# Nanobody swaps against a SnoaL-like domain protein

A lone tryptophan sits on a strand amid the loops of this site on a SnoaL-like domain-containing protein from Hyphomicrobiales. One loop presents a histidine, a leucine and a run of threonines and serine.

Target sequence: MPASTSAAHDILDLYLRGVAPATPTRVWMALHTGDPGADGTANEVSAANWPSYARQDPAAAAAIATGFSAAAGKASSNLKEMLFPENDGAGNVTITHVTIRTHLTSTTAATCKLIGTLIQPKTAEPGDQLKFKIGEVDWSVE

Starting nanobody: QVQLQESGGGLVQAGGSLRLSCAASGSVSSDWAMGWYRQAPGKQREFVAISDKKIALEAGSVKGRFTISRDNAKNTVYLQMNSLEPEDTAVYYCNVQSPDPDYWGQGTQVTVSA

Backbone model:
């Protein structure tokens, strides 16, 4: 579930064909108001609804490896709070999914690696900032 | 479809400053993120800074010394590099994050001597 199509292809190509994927120099967390699809290309928060919205860096500009714990027990969790900009739109924005991207703005399938469904949706009313506490973004592979 | 012109690299003494520029032309959008990465010999390419219309972010290792800025009308991104150290010696690459493949510049050498 959490691996996008692009990430699944990376895994298969690496272990079955010896083709290593590019190492990301930075990753970003994106917010979605609905199912992003297996490619991660749908339903990201739009500027029309939340003009100041921007993907956030889980490592807060420190070394990339400081954003998430080393994988253990098939899982990895965020080590730092992530705070999104204030919702400066006119209405509520309800987040149901998050994705991990290798690019700040690109929306192509190749740049989406992880897709997650929130256990409970988070709603940003106008003026709110959404926060993800340490450990709240937990990725696991079965 | 997108051409990148980098400039501003060179040799400088420790403590000095340089300003890198990268102008994108062709089928570009001012909405696309532009940034700087660097690669020292024998090392992997490393994130330095990125900017779009909304944010600018510099890597923690260079924060306070390097500042990214951009001129959206010219699709040009700049990297102001102050208080340079020998460890900053690398080839610096401009990157434009288009929705299709990324575009990368040819790189400009920055050499910081002790």
């Amino acid at each position: 579930m959490p691996a996008s199509t692009s990430a699944a292809h990376d895994i298969l190509d690496l272990y079955l064909r010896g083709v290593a994927p590019a190492t990301p120099t930075r990753v970003w967390m994106a917010l979605h108001t609905g199912d992003p699809g297996a490619d991660g290309t749908a339903n990201e928060v739009s500027a029309a609804n939340w003009p100041s919205y921007a993907r956030q860096d889980p490592a807060a500009a420190a070394a990339i490896a400081t954003g998430f714990s080393a994988a253990a027990g098939k899982a990895s969790s965020n080590l730092k709070e992530m705070l999104f900009p204030e919702n400066d739109g006119a209405g509520n924005v309800t987040i149901t999914h998050v994705t991990i991207r290798t690019h700040l703005t690109s929306t192509t399938a190749a740049t989406c690696k992880l897709i997650g469904t929130l256990i409970q949706p988070k709603t940003a009313e106008p003026g709110d900032q959404l926060k993800f506490k340490i450990g709240e973004v937990d990725w696991s592979v079965e | 479809q997108v051409q990148l012109q980098e400039s501003g690299g060179g040799l400088v003494q420790a403590g000095g400053s340089l300003r890198l520029s990268c102008a994108a032309s062709g089928s570009v959008s001012s909405d696309w993120a532009m940034g700087w990465y660097r690669q020292a010999p024998g090392k992997q390419r490393e994130f330095v800074a990125i900017s779009d219309k909304k944010i600018a972010l510099e890597a923690g290792s260079v924060k306070g010394r390097f500042t990214i800025s951009r001129d959206n009308a010219k699709n040009t991104v700049y990297l102001q590099m102050n208080s340079l150290e020998p460890e900053d010696t690398a080839v610096y690459y401009c990157n434009v994050q288009s929705p299709d493949p990324d575009y990368w510049g040819q790189g400009t050498q920055v050499t910081v001597s002790a």

All structures and changes in binding here are computed, not measured. Numbering is sequential along each chain rather than by an antibody scheme, and residues are the binder's unless marked as the target's. Each candidate is built from and compared with the incumbent, the best design so far.

## Tryptophan 32 to tyrosine, aspartate 52 to glutamate, isoleucine 55 to arginine, aspartate 100 to tryptophan

This candidate ranks far lower than the start and cannot be placed reliably. In CDR2, Asp52 and Ile55 originally lie against target Leu104, which may accommodate longer charged side chains poorly.

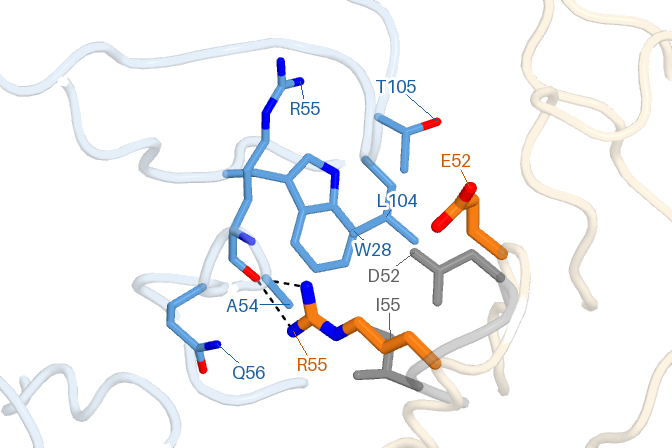
Isoleucine 55 to arginine and aspartate 52 to glutamate near target Leu104, with old side chains gray, new ones orange and target residues blue. Only one of the repeated predictions is pictured each time, with dashes for its possible hydrogen bonds; the text counts only contacts that most of the models share.

## Isoleucine 50 to glutamate, aspartate 102 to serine

These swaps are predicted to diminish binding greatly, leaving no dependable pose. Glutamate would put charge where Ile50 meets the hydrophobic target residues Trp28 and Leu104, while serine may not reproduce Asp102's hydrogen bond to target His103.

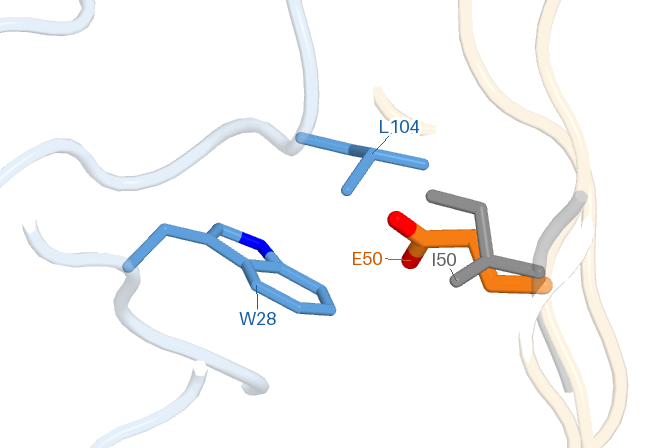
Isoleucine 50 to glutamate beside target Trp28 and Leu104.

## Isoleucine 50 to leucine, alanine 59 to tryptophan

By the score, this pair is far inferior, and its placement is uncertain. The contact with target Trp28 and Leu104 may need isoleucine's shape, or tryptophan may not fit where Ala59 grazes target Ala61.

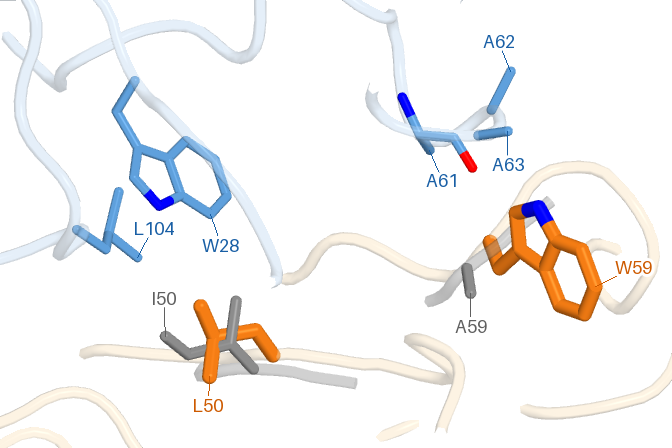
Isoleucine 50 to leucine and alanine 59 to tryptophan near target Trp28, Ala61 and Leu104.

## Isoleucine 55 to leucine, leucine 57 to isoleucine, glutamine 97 to glutamate, aspartate 100 to leucine

The combination ranks lower. Glu97 adds a hydrogen bond to the backbone of target Thr105, but residue 57 loses target Asp57 and Ala61, and residue 55 shifts from target Leu104 to Ala54. Leu100 only brushes the surface. The lost CDR2 packing plausibly outweighs the new bond.

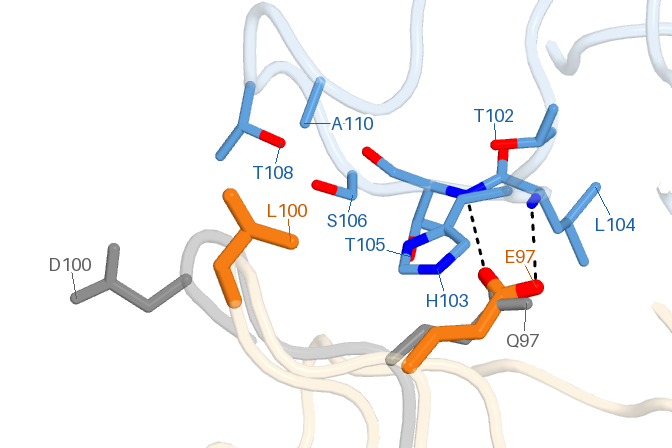
Glutamine 97 to glutamate and aspartate 100 to leucine near target His103, Thr105 and Thr108.

## Glutamine 97 to glutamate, aspartate 102 to glutamate

These CDR3 swaps are predicted to boost binding, and the candidate becomes the incumbent. Whereas Gln97 hydrogen-bonds only to the backbone of target Leu104, Glu97 also reaches the backbone of target Thr105 and Ser106 and that threonine's hydroxyl. A carboxylate suits such clustered hydrogen-bond donors. Glu102 preserves the bond to target His103, and neither swap's contribution is isolated.

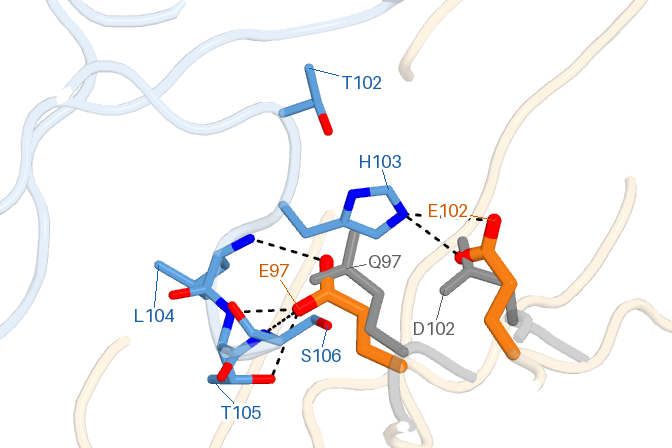
Glutamine 97 to glutamate and aspartate 102 to glutamate along target His103 through Ser106.

## Alanine 33 to phenylalanine, proline 99 to phenylalanine

Adding both rings is predicted to be very harmful, and no convincing complex forms. Ala33 in CDR1 nestles against target Leu104 and Thr105, probably with little spare room. Pro99 scarcely meets target Thr108 but may help shape CDR3.

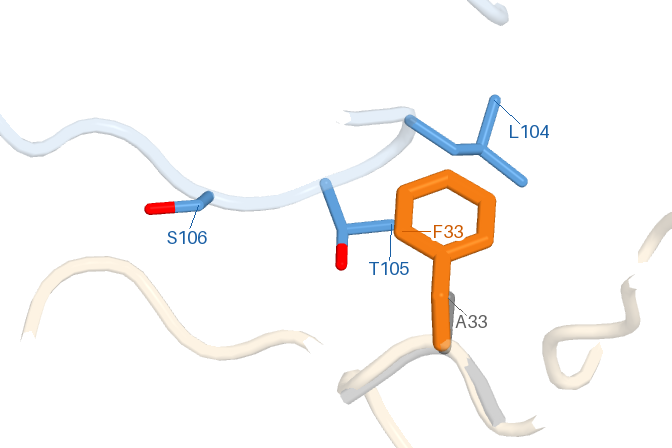
Alanine 33 to phenylalanine, overlaid on the earlier pose near target Leu104 and Thr105.

## Glutamate 97 to leucine, glutamate 102 to histidine

Replacing both glutamates ranks far lower and leaves the pose unresolved. Leucine's side chain cannot make Glu97's hydrogen bonds to the target loop, and histidine may pair less well with target His103 than an acid does.

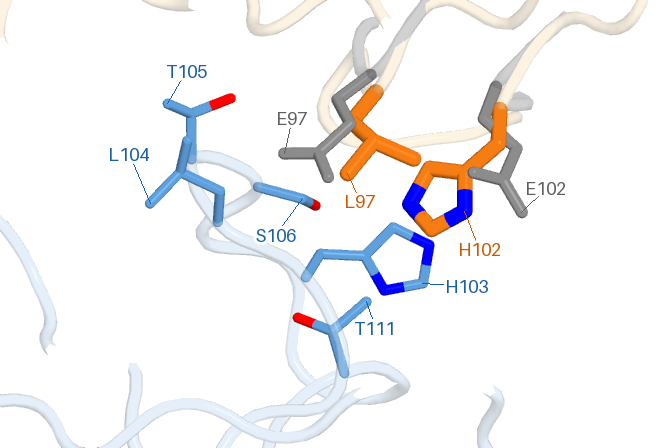
Glutamate 97 to leucine and glutamate 102 to histidine, overlaid on the earlier pose near target His103 through Ser106.

## Leucine 57 to methionine, proline 99 to serine

The result is inferior by the score. Met57 retains leucine's contacts with target Trp28, Asp57 and Ala61, and residue 99 remains peripheral. However, Glu97 loses its bond to the backbone of target Ser106, perhaps because CDR3 loosens without proline.

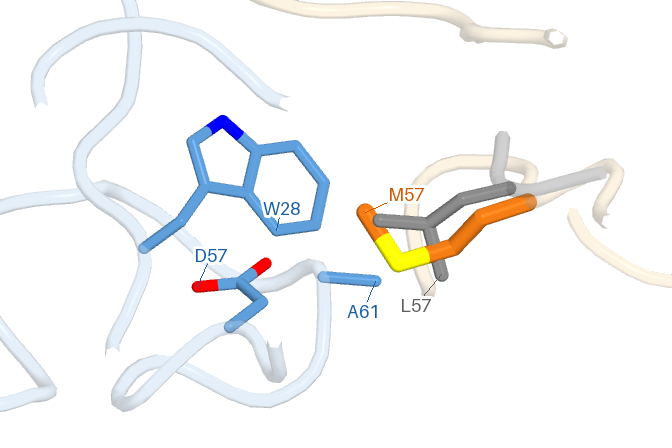
Leucine 57 to methionine beside target Trp28, Asp57 and Ala61.

## Aspartate 31 to asparagine, tryptophan 32 to aspartate, isoleucine 55 to leucine, glutamate 102 to aspartate

Predicted binding diminishes sharply. The swapped residues largely keep their contacts, although Asp102 bonds to target His103 without resting against it. Elsewhere, Ala33 leaves target Thr105, and Glu97 loses target Ser106. The cost may be indirect and cannot be traced to one swap.

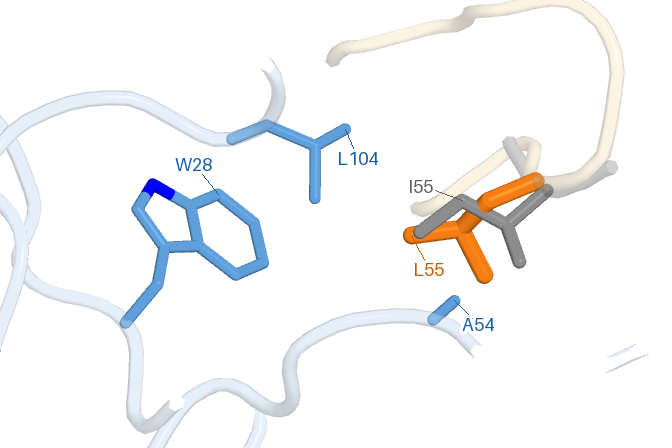
Isoleucine 55 to leucine near target Trp28, Ala54 and Leu104.

## Lysine 54 to isoleucine, alanine 59 to leucine, glutamate 97 to histidine, proline 99 to isoleucine

This set ranks far below the incumbent, with no trustworthy placement. It removes two likely polar anchors: Glu97's carboxylate and Lys54's amine, which bonds to the backbone of target Pro51 and Tyr53.

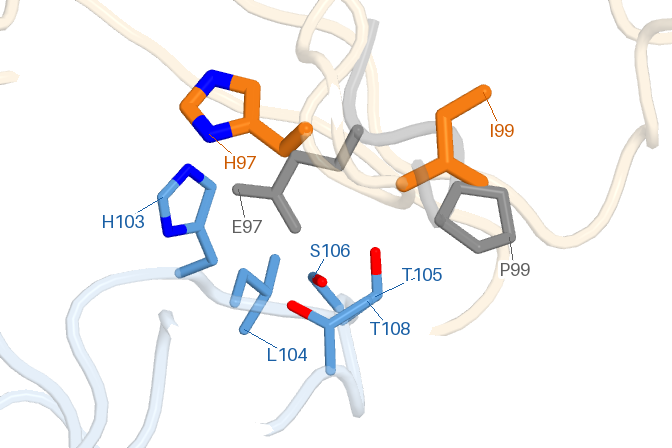
Glutamate 97 to histidine and proline 99 to isoleucine, overlaid on the earlier pose near target Thr105 and Thr108.

## Alanine 33 to valine, aspartate 52 to tryptophan

The pair is predicted to be strongly harmful. Both larger residues still contact target Leu104 and Thr105, and Pro99's backbone gains a bond to target Ser106. Yet Lys54 loses both bonds to the target backbone, and Ile55 leaves target Leu104, suggesting that the bulk displaces CDR2.

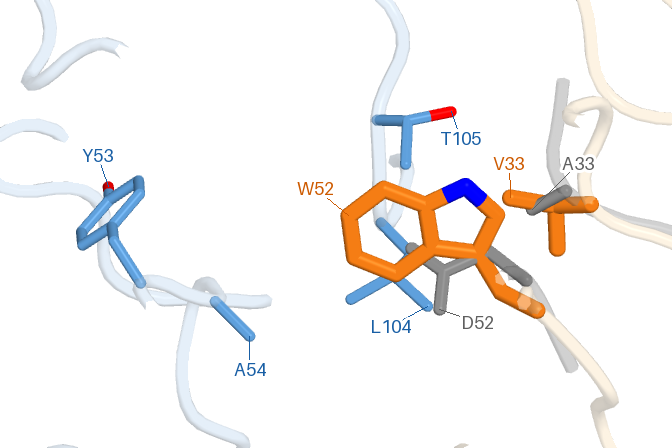
Aspartate 52 to tryptophan and alanine 33 to valine beside target Leu104 and Thr105.

## Isoleucine 50 to proline, alanine 59 to glycine

The score marks this candidate as far inferior, and its binding mode is unclear. Proline would sacrifice Ile50's fit against target Trp28 and Leu104, and either swap could unsettle the CDR2 backbone.

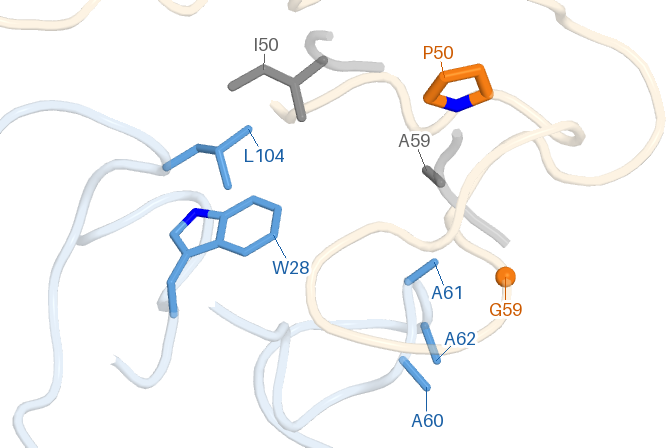
Isoleucine 50 to proline and alanine 59 to glycine, overlaid on the earlier pose near target Trp28, Ala61 and Leu104.

## Tryptophan 32 to aspartate, aspartate 52 to tyrosine, lysine 54 to histidine, isoleucine 55 to leucine

Together these swaps are predicted to be helpful, and all carry forward. Tyr52 keeps target Leu104 and Thr105 and adds target Ala54, its ring plausibly covering more nonpolar surface. Leu55 stays on target Leu104. Asp32 and His54 make no lasting contact, but Lys53 takes over the bonds to the backbone of target Pro51 and Tyr53. Ala33 disengages, while Pro99 settles against target Thr105.

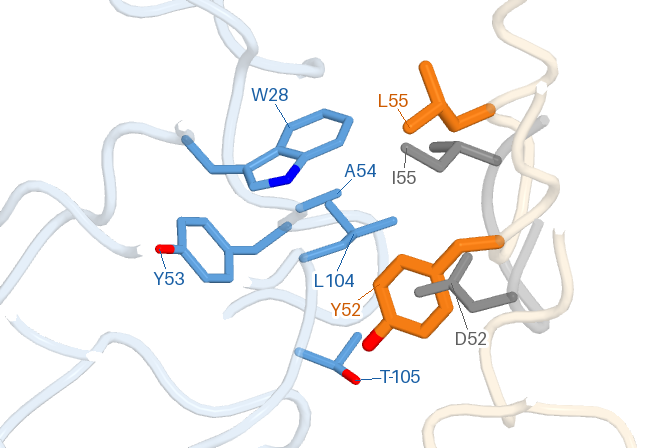
Aspartate 52 to tyrosine and isoleucine 55 to leucine near target Ala54, Leu104 and Thr105.

## Alanine 56 to valine, serine 98 to threonine

This candidate ranks higher and replaces the incumbent. Neither position consistently touches the target before or after, but Leu55 now also reaches target Trp28. The beta-branched side chains may act indirectly by steadying their loops.

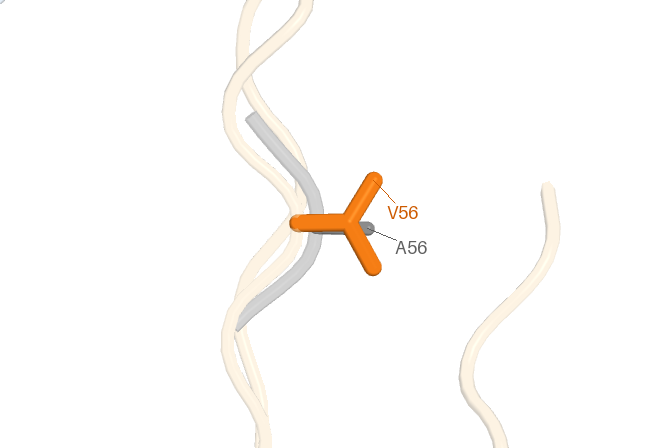
Alanine 56 to valine, with no target residue near enough to draw.

## Leucine 55 to isoleucine, glutamate 102 to histidine

These swaps are predicted to diminish binding severely, and no reliable pose emerges. Isoleucine, tolerated in earlier incumbents, may not bridge target Trp28 and Leu104 as Leu55 does. Histidine again removes the acid facing target His103, though this swap is never tested alone.

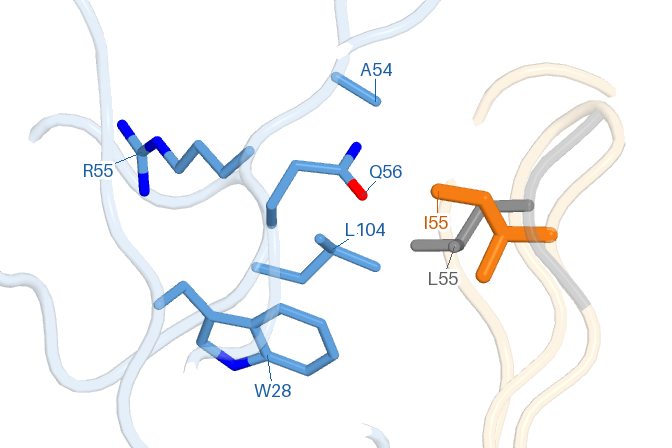
Leucine 55 to isoleucine near target Trp28 and Leu104.

## The resulting design and the target's preferences

The best design ranks far higher than the start and has a confidently predicted interface. It carries Asp32, Tyr52, His54, Leu55, Val56, Glu97, Thr98 and Glu102.

Final nanobody: QVQLQESGGGLVQAGGSLRLSCAASGSVSSDDAMGWYRQAPGKQREFVAISYKHLVLEAGSVKGRFTISRDNAKNTVYLQMNSLEPEDTAVYYCNVETPDPEYWGQGTQVTVSA

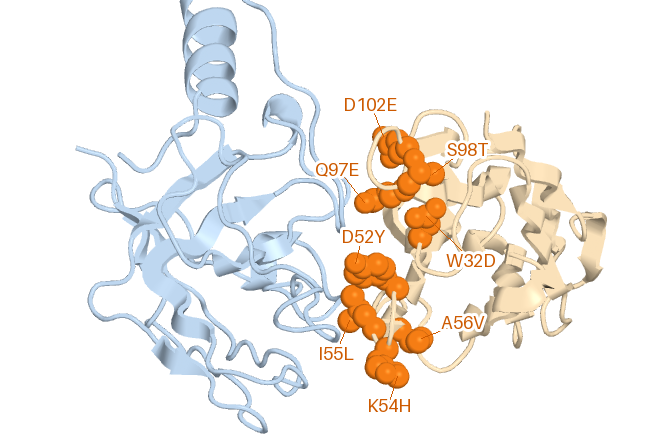
The whole complex, with the target pale blue, the binder pale orange and side chains that differ from the start as orange spheres.

The predictions favor hydrophobic cover for the patch around target Trp28 and Leu104, supplied by Ile50, Tyr52, Leu55 and Leu57, with a nearby lysine bonding to the backbone of target Pro51 and Tyr53. Framework residues Tyr37, Phe47 and Gly60, never varied, meet target Thr25, Arg26 and Ala61, respectively.

Along the target's polar loop, they favor acids: Glu97 for target Leu104 through Ser106, Asp100 for target Ser106 and Thr107, and Glu102 for target His103.

They disfavor candidates that replace Ile50 or Pro99, enlarge Ala33, or remove the acid at 97 or 102. Because every candidate combines swaps, these preferences for individual positions remain inferences.